A binder to this site on the NusA-like transcription termination signal-binding factor from a Candidatus Woesearchaeota archaeon faced a mixed chemical problem: it had to cover greasy side chains while accommodating the charged groups and exposed backbone beside them. All effects described here are expectations from a structure prediction model, and real binding may differ.

Target sequence: MVIKLNADTIFQMRLFRDITYVSCTDCFQVNNTLIFVTKKGDVGKAIGPQGRNIKTLRDKTNKNIKILEQSADCCSLIKNYLFPIKPKNCELVDQDGRQTAQIEFNSSRERRYLLDNQQRGLKELKEIVARYYSAVKDIRIL

Starting binder: GPSEELRELFMYVLNQLFSISGDPEDVREFVRLFEKALAQAKTAEEAQELFNKLLKEEEEEEQ

Modelled complex:
Amino acid sequence: MVIKLNADTIFQMRLFRDITYVSCTDCFQVNNTLIFVTKKGDVGKAIGPQGRNIKTLRDKTNKNIKILEQSADCCSLIKNYLFPIKPKNCELVDQDGRQTAQIEFNSSRERRYLLDNQQRGLKELKEIVARYYSAVKDIRIL
Amino acid sequence: GPSEELRELFMYVLNQLFSISGDPEDVREFVRLFEKALAQAKTAEEAQELFNKLLKEEEEEEQ
């Protein structure tokens, strides 16, 4: 069986373009959050004046909406996810062919962004990373 | 212009924080600090730098 395109994904990508006038490069869902990936520089256009496009997308899909900037590598993706928090460091560590992304924060308050609410943010980030970087097996917060 | 672009960024950040935070007090504090950074910043990068500076300073004062 070859990979099948998800009909919901195709519909949601078209809806995104119709509302925002920006093409997304990917669309997928994590729990009740619908994630649209855009090219660098397109995030502001996608959000729209006073967040109007985000509100319309939420109304039409009945889901939380996240717009994620396309990234060249795993640590860039993680930094985009964490915006506006800027981690002290993010690096990939390879051990026996298994890669782990290690995130160092400047404070305990910053760590709560990923760890609060039963690690909801960290779990979401792991699913996003797994979608794009299959060699990365874990994300560790130092 | 730049101020409208930064306000759109603020609305996006606010929406993100409400969707994942388990502690409303942390959300309010992050929003307060990011709003303060936006008042001083001319670009999104400057806003991010100022926000992180303010966040670090607030933690140090609490210790």

The binder was a 63-residue miniprotein with three helices. Its first helix ran from the target's Ile47 and Ile67 past Phe83 and Pro84 to Tyr113. The second brought acidic side chains to the target's Arg109 and Arg112, and the third lay along the target's loop from Phe83 to Lys86. Every swap was made in the binder, and each mutant was compared with the working design, the best up to that point.

## Mutant 1

E4D + I20A left predicted affinity essentially unchanged. Binder Glu4 had only grazed the target's Pro49, and Asp4 found no lasting partner. Ala20 still touched the target's Tyr113, as isoleucine had, suggesting that this contact did not require a large side chain. The starting binder remained the working design.

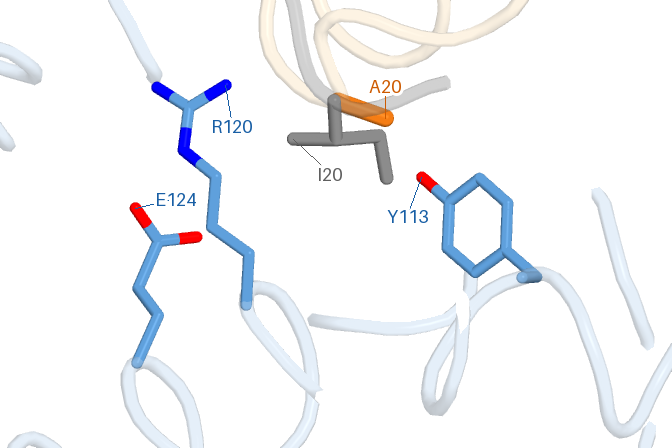
I20A near the target's Tyr113, Arg120 and Glu124, with the old side chain gray, the new one orange and target residues blue. Here and below, any dashes link polar atoms that lie close in one sampled model; some don't hold up in repeat predictions, and the text doesn't count them.

## Mutant 2

N15H + E59Y was predicted to bind better. Like asparagine, His15 hydrogen-bonded to the backbone of the target's Ile65, but its ring also rested against Ile54. Position 59 gave up contacts with the target's Ser107 and Ser108 to lay tyrosine against Arg109. Either ring might have helped by covering more surface, and both were carried forward.

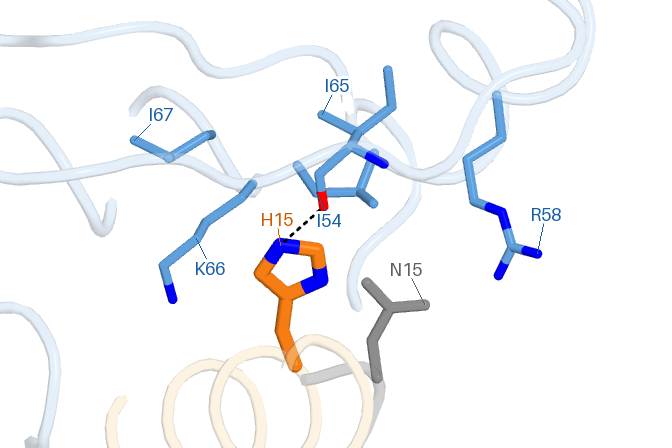
N15H with the target's Ile54, Arg58, Ile65, Lys66 and Ile67.

## Mutant 3

The calculation favored I20M + E60T. Binder Ile20 had been touching the target's Tyr81 and Tyr113, whereas Met20 kept only Tyr113, and neither residue at position 60 engaged the target steadily. The contacts did not explain the gain, but both swaps entered the working design.

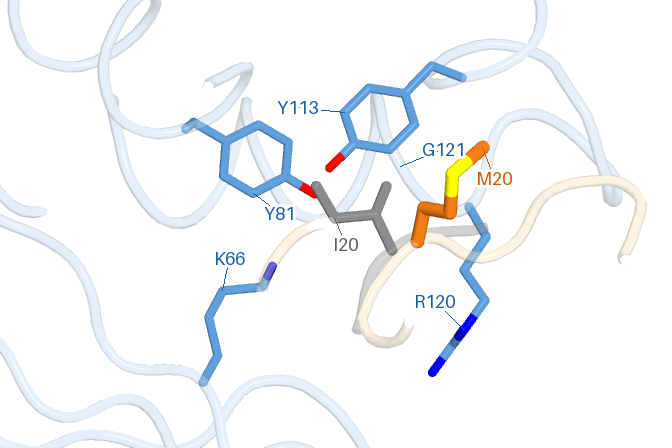
I20M among the target's Lys66, Tyr81, Tyr113, Arg120 and Gly121.

## Mutant 4

For H15Q + Q16A + E61L, the predicted effect was strongly negative, and the model could not place the binder reliably. His15 had been lying against the target's Ile47 and Lys66 and bonding to the Ile67 backbone, while Gln16 had reached the backbone of Asn80, Tyr81 and Phe83. Trimming these neighbors probably mattered more than changing binder Glu61, which had no steady partner.

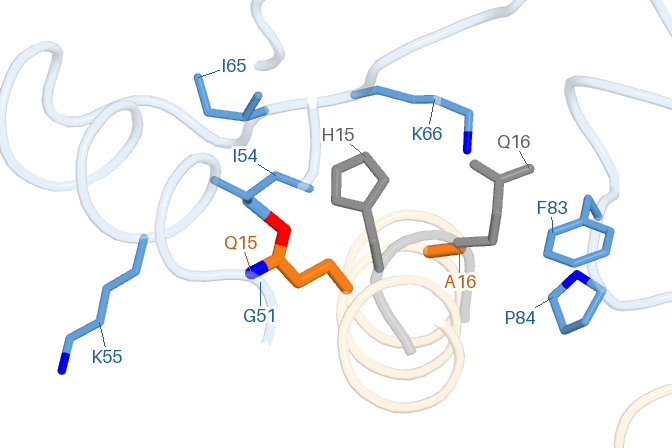
H15Q and Q16A near the target's Ile54, Ile65, Lys66, Phe83 and Pro84.

## Mutant 5

L17A decreased predicted affinity. Binder Leu17 had rested on the target's Pro84, which alanine no longer reached. The binder's Phe30 picked up Pro84 but lost Arg109, so this nonpolar patch apparently needed the reach of leucine.

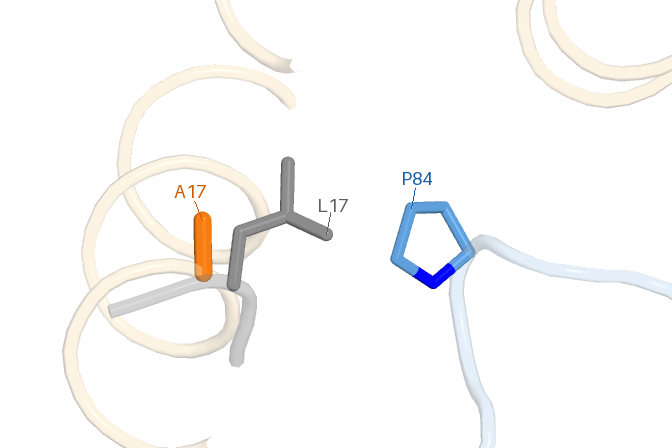
L17A beside the target's Pro84.

## Mutant 6

D26E + F51Y + N52R was far inferior by the score and yielded no trustworthy complex. Binder Asp26 had formed salt bridges with the target's Arg109 and Arg112, Phe51 had covered Pro84 and Ile85, and Asn52 had hydrogen-bonded to the backbone of Pro84 and Lys86. Each replacement was larger and might have crowded its site, but the blame could not be divided.

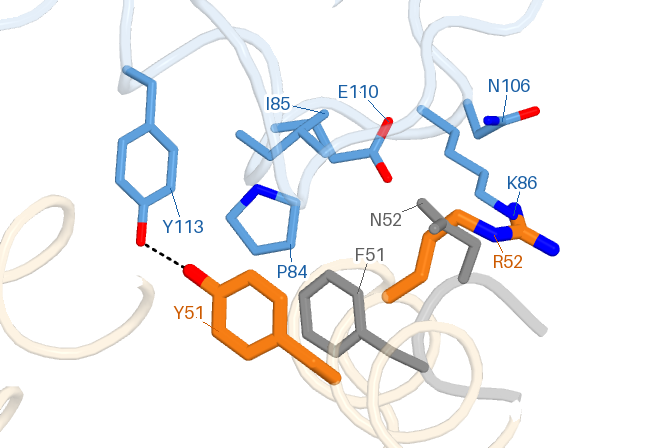
F51Y and N52R near the target's Pro84, Ile85, Lys86, Asn106, Glu110 and Tyr113.

## Mutant 7

Q16M + E29W was predicted to bind much worse, with no dependable placement. Methionine could not make the side-chain hydrogen bonds that Gln16 had offered the target's backbone, and tryptophan replaced an acid at the edge of the target's Arg109. This mutant alone could not show which change mattered.

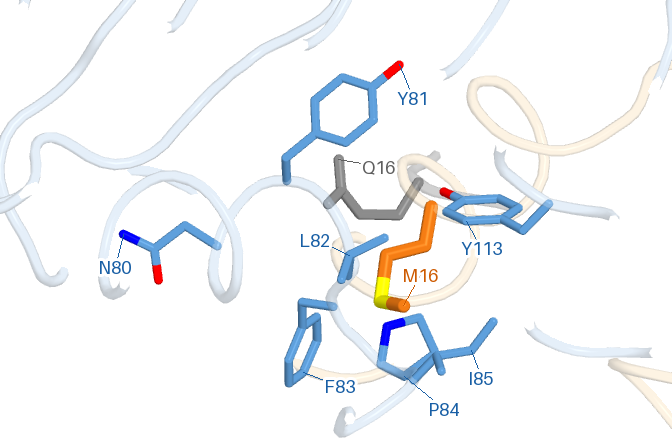
Q16M laid onto the earlier design's pose, near the target's Asn80, Tyr81, Phe83 and Tyr113.

## Mutant 8

The calculation disfavored V13A. Alanine still touched the target's Phe83 and Pro84, as valine had, so no lost partner explained the result. Plausibly, the smaller side chain filled the space against these rings less snugly.

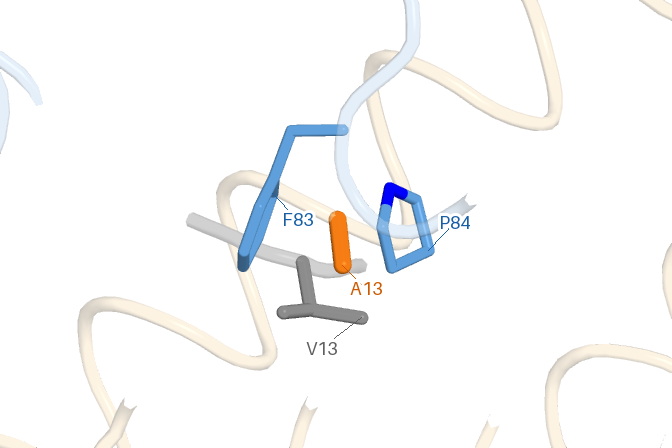
V13A against the target's Phe83 and Pro84.

## Mutant 9

Predicted affinity fell with H15D + S19T. Asp15 formed a salt bridge with the target's Arg58 but lacked the histidine's contacts with Ile47, Lys66 and Ile67. Thr19 touched the target's Asn64 and bonded through its backbone to Arg120, where serine had merely brushed Ile65 and Lys66. An exposed ion pair may have been poor compensation for the ring.

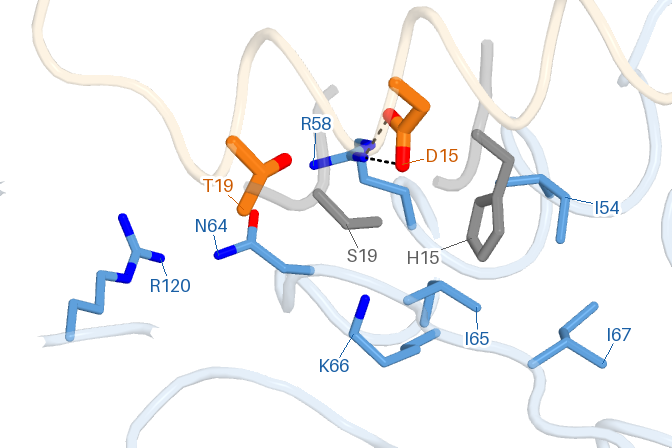
H15D and S19T near the target's Ile54, Arg58, Asn64, Lys66, Ile67 and Arg120.

## Mutant 10

E29L + E61Q had a negative predicted effect. Leu29 lost the glutamate's light touch on the target's Arg109, and binder Phe30 also left that arginine. Position 61 made no lasting contact before or after. Removing negative charge near a basic patch was one possible cause.

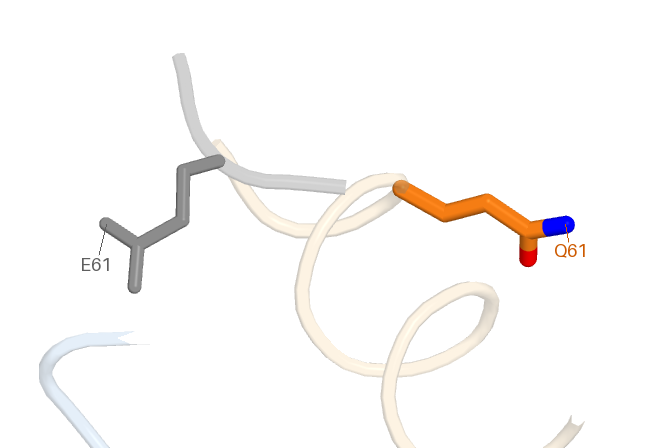
E61Q, with the old binder laid onto the new pose and no target residue close enough to draw.

## Mutant 11

With L9H + Y12R + L55I, predicted affinity dropped sharply and the binding arrangement became uncertain. Binder Leu9 had touched the target's Phe83, Tyr12 had spanned Val43, Ile47 and Phe83, and Leu55 had leaned on Glu110. Putting polar and charged groups against the greasy patch was a likely, though unisolated, cause.

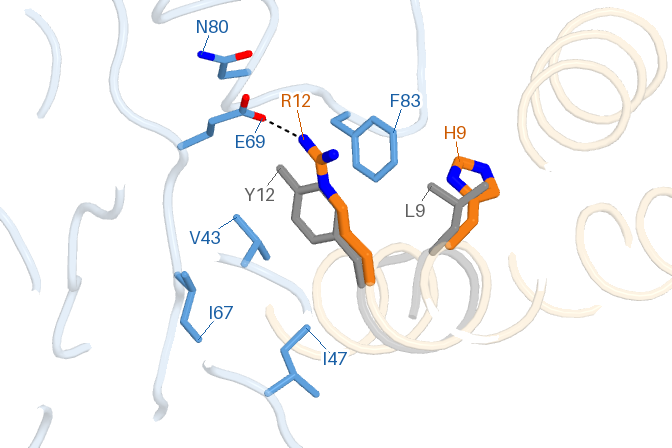
L9H and Y12R near the target's Val43, Ile47, Ile67, Glu69, Asn80 and Phe83.

## Mutant 12

E8Y was inferior by the score. The tyrosine settled against the target's Gly44, which glutamate had only skimmed. That added contact did not explain the decline, but it showed that touching more of the target was no guarantee of a gain.

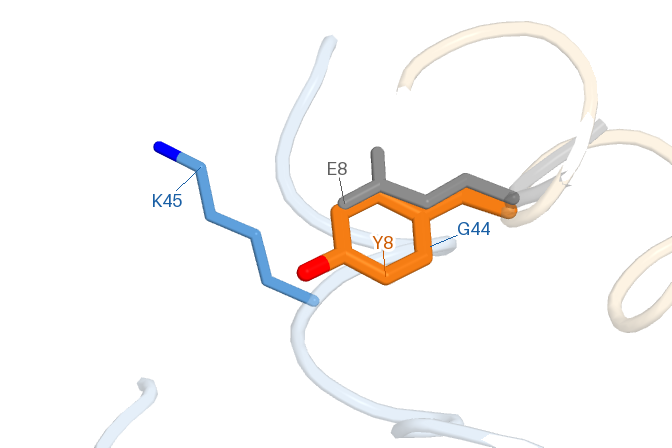
E8Y beside the target's Gly44 and Lys45.

## Mutant 13

E29Q + E49V + Y59R was predicted to bind worse. Tyr59 had lain against the target's Arg109 and hydrogen-bonded to it, whereas Arg59 turned to Ser107 and the Asn106 backbone. Gln29 still grazed Arg109, and binder position 49 stayed out of contact. Losing two acids and adding a base may have suited this arginine-rich region poorly.

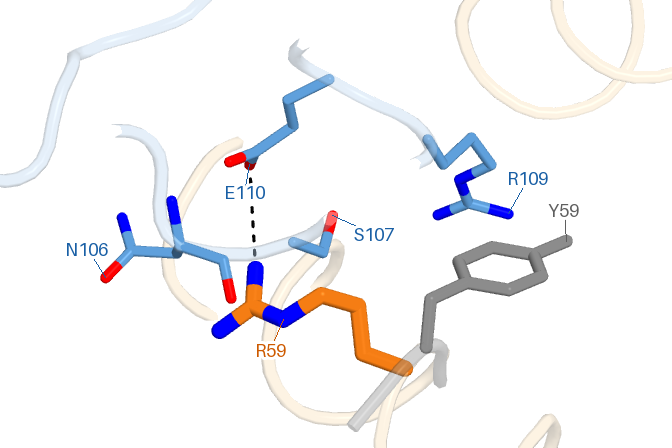
Y59R with the target's Asn106, Ser107, Arg109 and Glu110.

## Mutant 14

On its own, E29R had a large negative predicted effect, leaving the model without a credible complex. Binder Glu29 had made only marginal contact with the target's Arg109, but the swap set one positive charge beside another. Repulsion was the natural inference, since it can act without close contact.

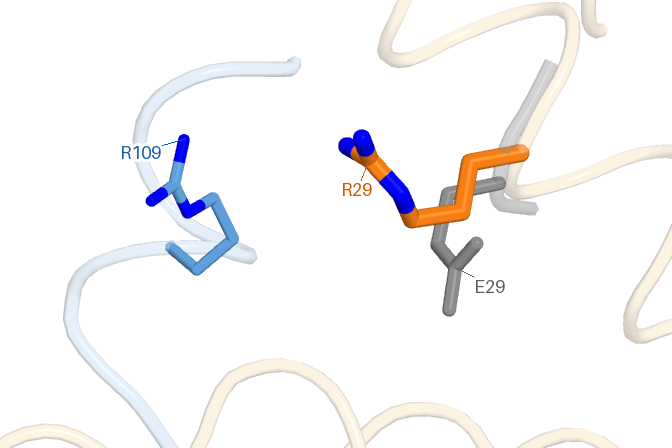
E29R beside the target's Arg109.

## Mutant 15

Q48D + Y59E was disfavored by the calculation. Asp48 gained a salt bridge with the target's Lys86 but lost the glutamine's contacts with Phe83 and the Pro84 backbone. Glu59 moved from the target's Arg109 to Ser107. Binder Phe34, Phe51 and Asn52 also lost contact with Pro84 or Ile85, suggesting a looser hold on that loop.

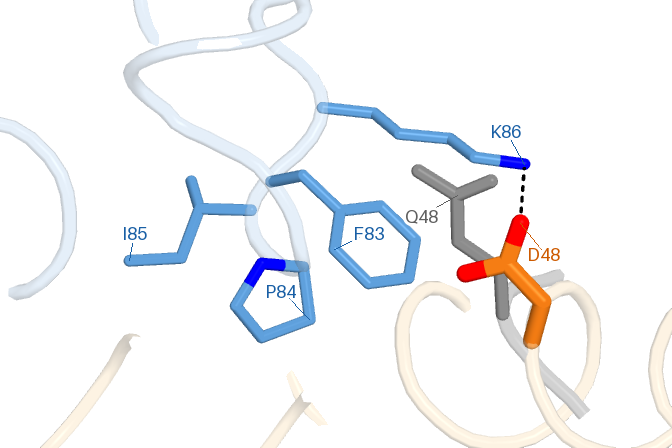
Q48D by the target's Phe83, Pro84, Ile85 and Lys86.

## Mutant 16

Predicted affinity increased with Q16M + M20T + K56R, and all three swaps were kept. Met16 traded the glutamine's hydrogen bonds for nonpolar contact with the target's Tyr81 and Phe83. Thr20 retained the target's Tyr113, and Arg56 reached Asn106, where lysine had lacked a steady partner. No swap could be credited alone, but methionine was tolerated here, pointing to E29W as the likelier problem in mutant 7.

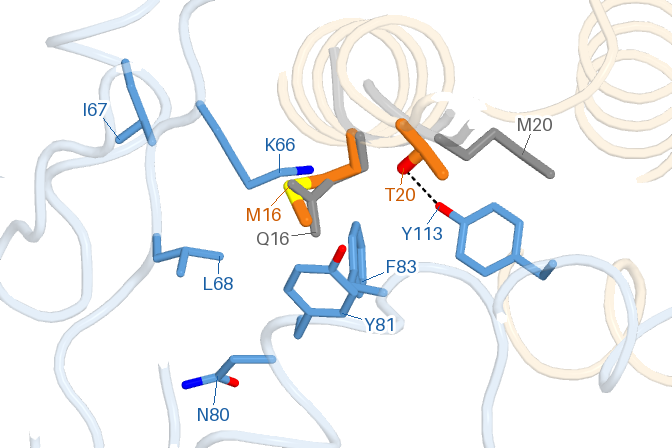
Q16M and M20T near the target's Lys66, Asn80, Tyr81, Phe83 and Tyr113.

## Mutant 17

V13A + D23G + F30Y was predicted to bind far worse. Binder Phe30 had touched the target's Ile85, Arg109 and Tyr113, but Tyr30 kept only Tyr113, to which it hydrogen-bonded. Gly23 lost a faint contact with the target's Asp116, and Ala13 kept Phe83 and Pro84. The binder shifted, pulling His15 off the target's Ile47, Ile54 and Ile67. V13A had already been unfavorable alone, and the new hydroxyl may have compounded the damage.

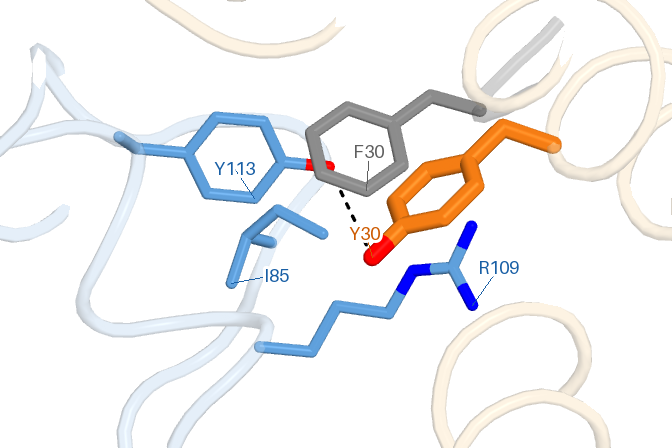
F30Y among the target's Ile85, Arg109 and Tyr113.

## Mutant 18

The predicted effect of Q48M was positive, and it joined the working design. Glutamine had touched the target's Phe83 and hydrogen-bonded to the Pro84 backbone, whereas methionine lay against both residues. A flexible nonpolar chain apparently suited these rings better, even though binder Leu9 and Phe34 lost their contacts with them.

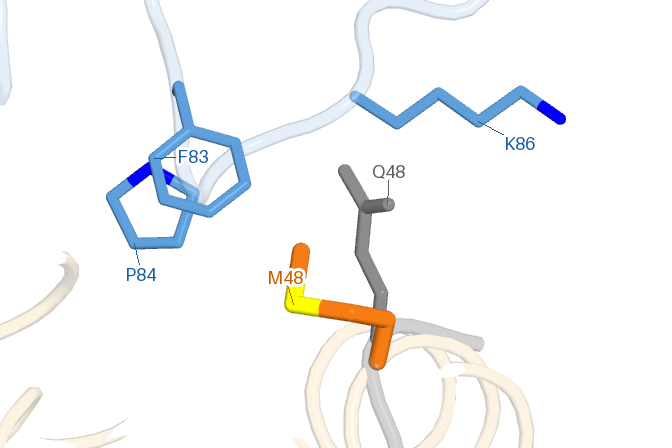
Q48M with the target's Phe83, Pro84 and Lys86.

## Mutant 19

M11Y + E29I was strongly disfavored, and no reliable complex emerged. Binder Met11 had rested against the target's Gln50, and Glu29 by then formed salt bridges with Arg109 and Arg112. Isoleucine could not replace those ion pairs, although the bulkier Tyr11 might also have contributed.

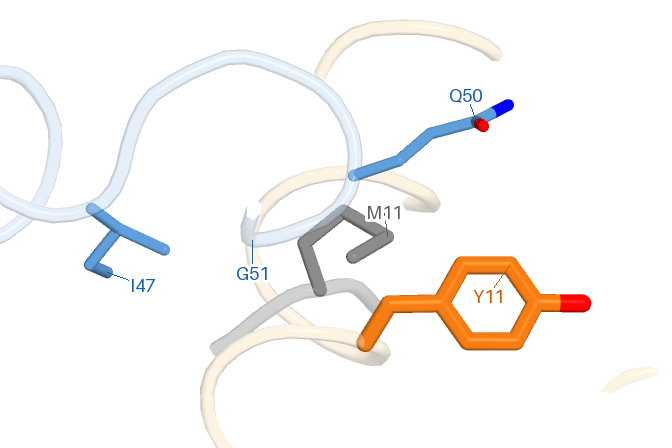
M11Y near the target's Ile47, Gln50 and Gly51.

## The resulting design

Mutant 18 was the best overall, carrying N15H + Q16M + I20T + Q48M + K56R + E59Y + E60T. It was predicted to bind far better than the starting binder, and its interface was modelled with confidence.

Final binder: GPSEELRELFMYVLHMLFSTSGDPEDVREFVRLFEKALAQAKTAEEAMELFNKLLREEYTEEQ

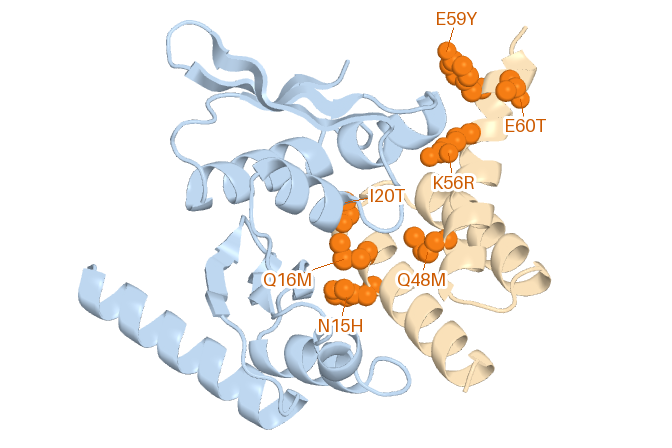
The final complex, with the target pale blue, the binder pale orange and side chains that differ from the start as orange spheres.

## What the predictions favored

Around the target's Tyr81, Phe83, Pro84, Ile85 and Tyr113, the predictions favored well-fitted nonpolar side chains. Single swaps supported binder Val13, Leu17 and Met48, while Met16, Phe30 and Phe51 had less direct support. Binder Tyr12 and His15 extended the cover with rings against the target's Ile47 and its neighbors. Position 20 accepted several side chains, all of which touched Tyr113.

Polar groups in the favored design had specific partners. Binder His15 and Asn52 hydrogen-bonded to exposed target backbone, and Asp26 and Glu29 faced the target's Arg109 and Arg112, with Tyr59 and Arg56 at the nearby rim. Every mutant that replaced Glu29 fared worse, although only the arginine swap was tested alone.

The calculations argued against positive charge at binder position 29, alanine at 13 or 17, and tyrosine at 8. Less directly, they discouraged trading nonpolar cover at 15 or 48 for a salt bridge, or adding polar groups to the contacts made by positions 9, 12, 30 and 51.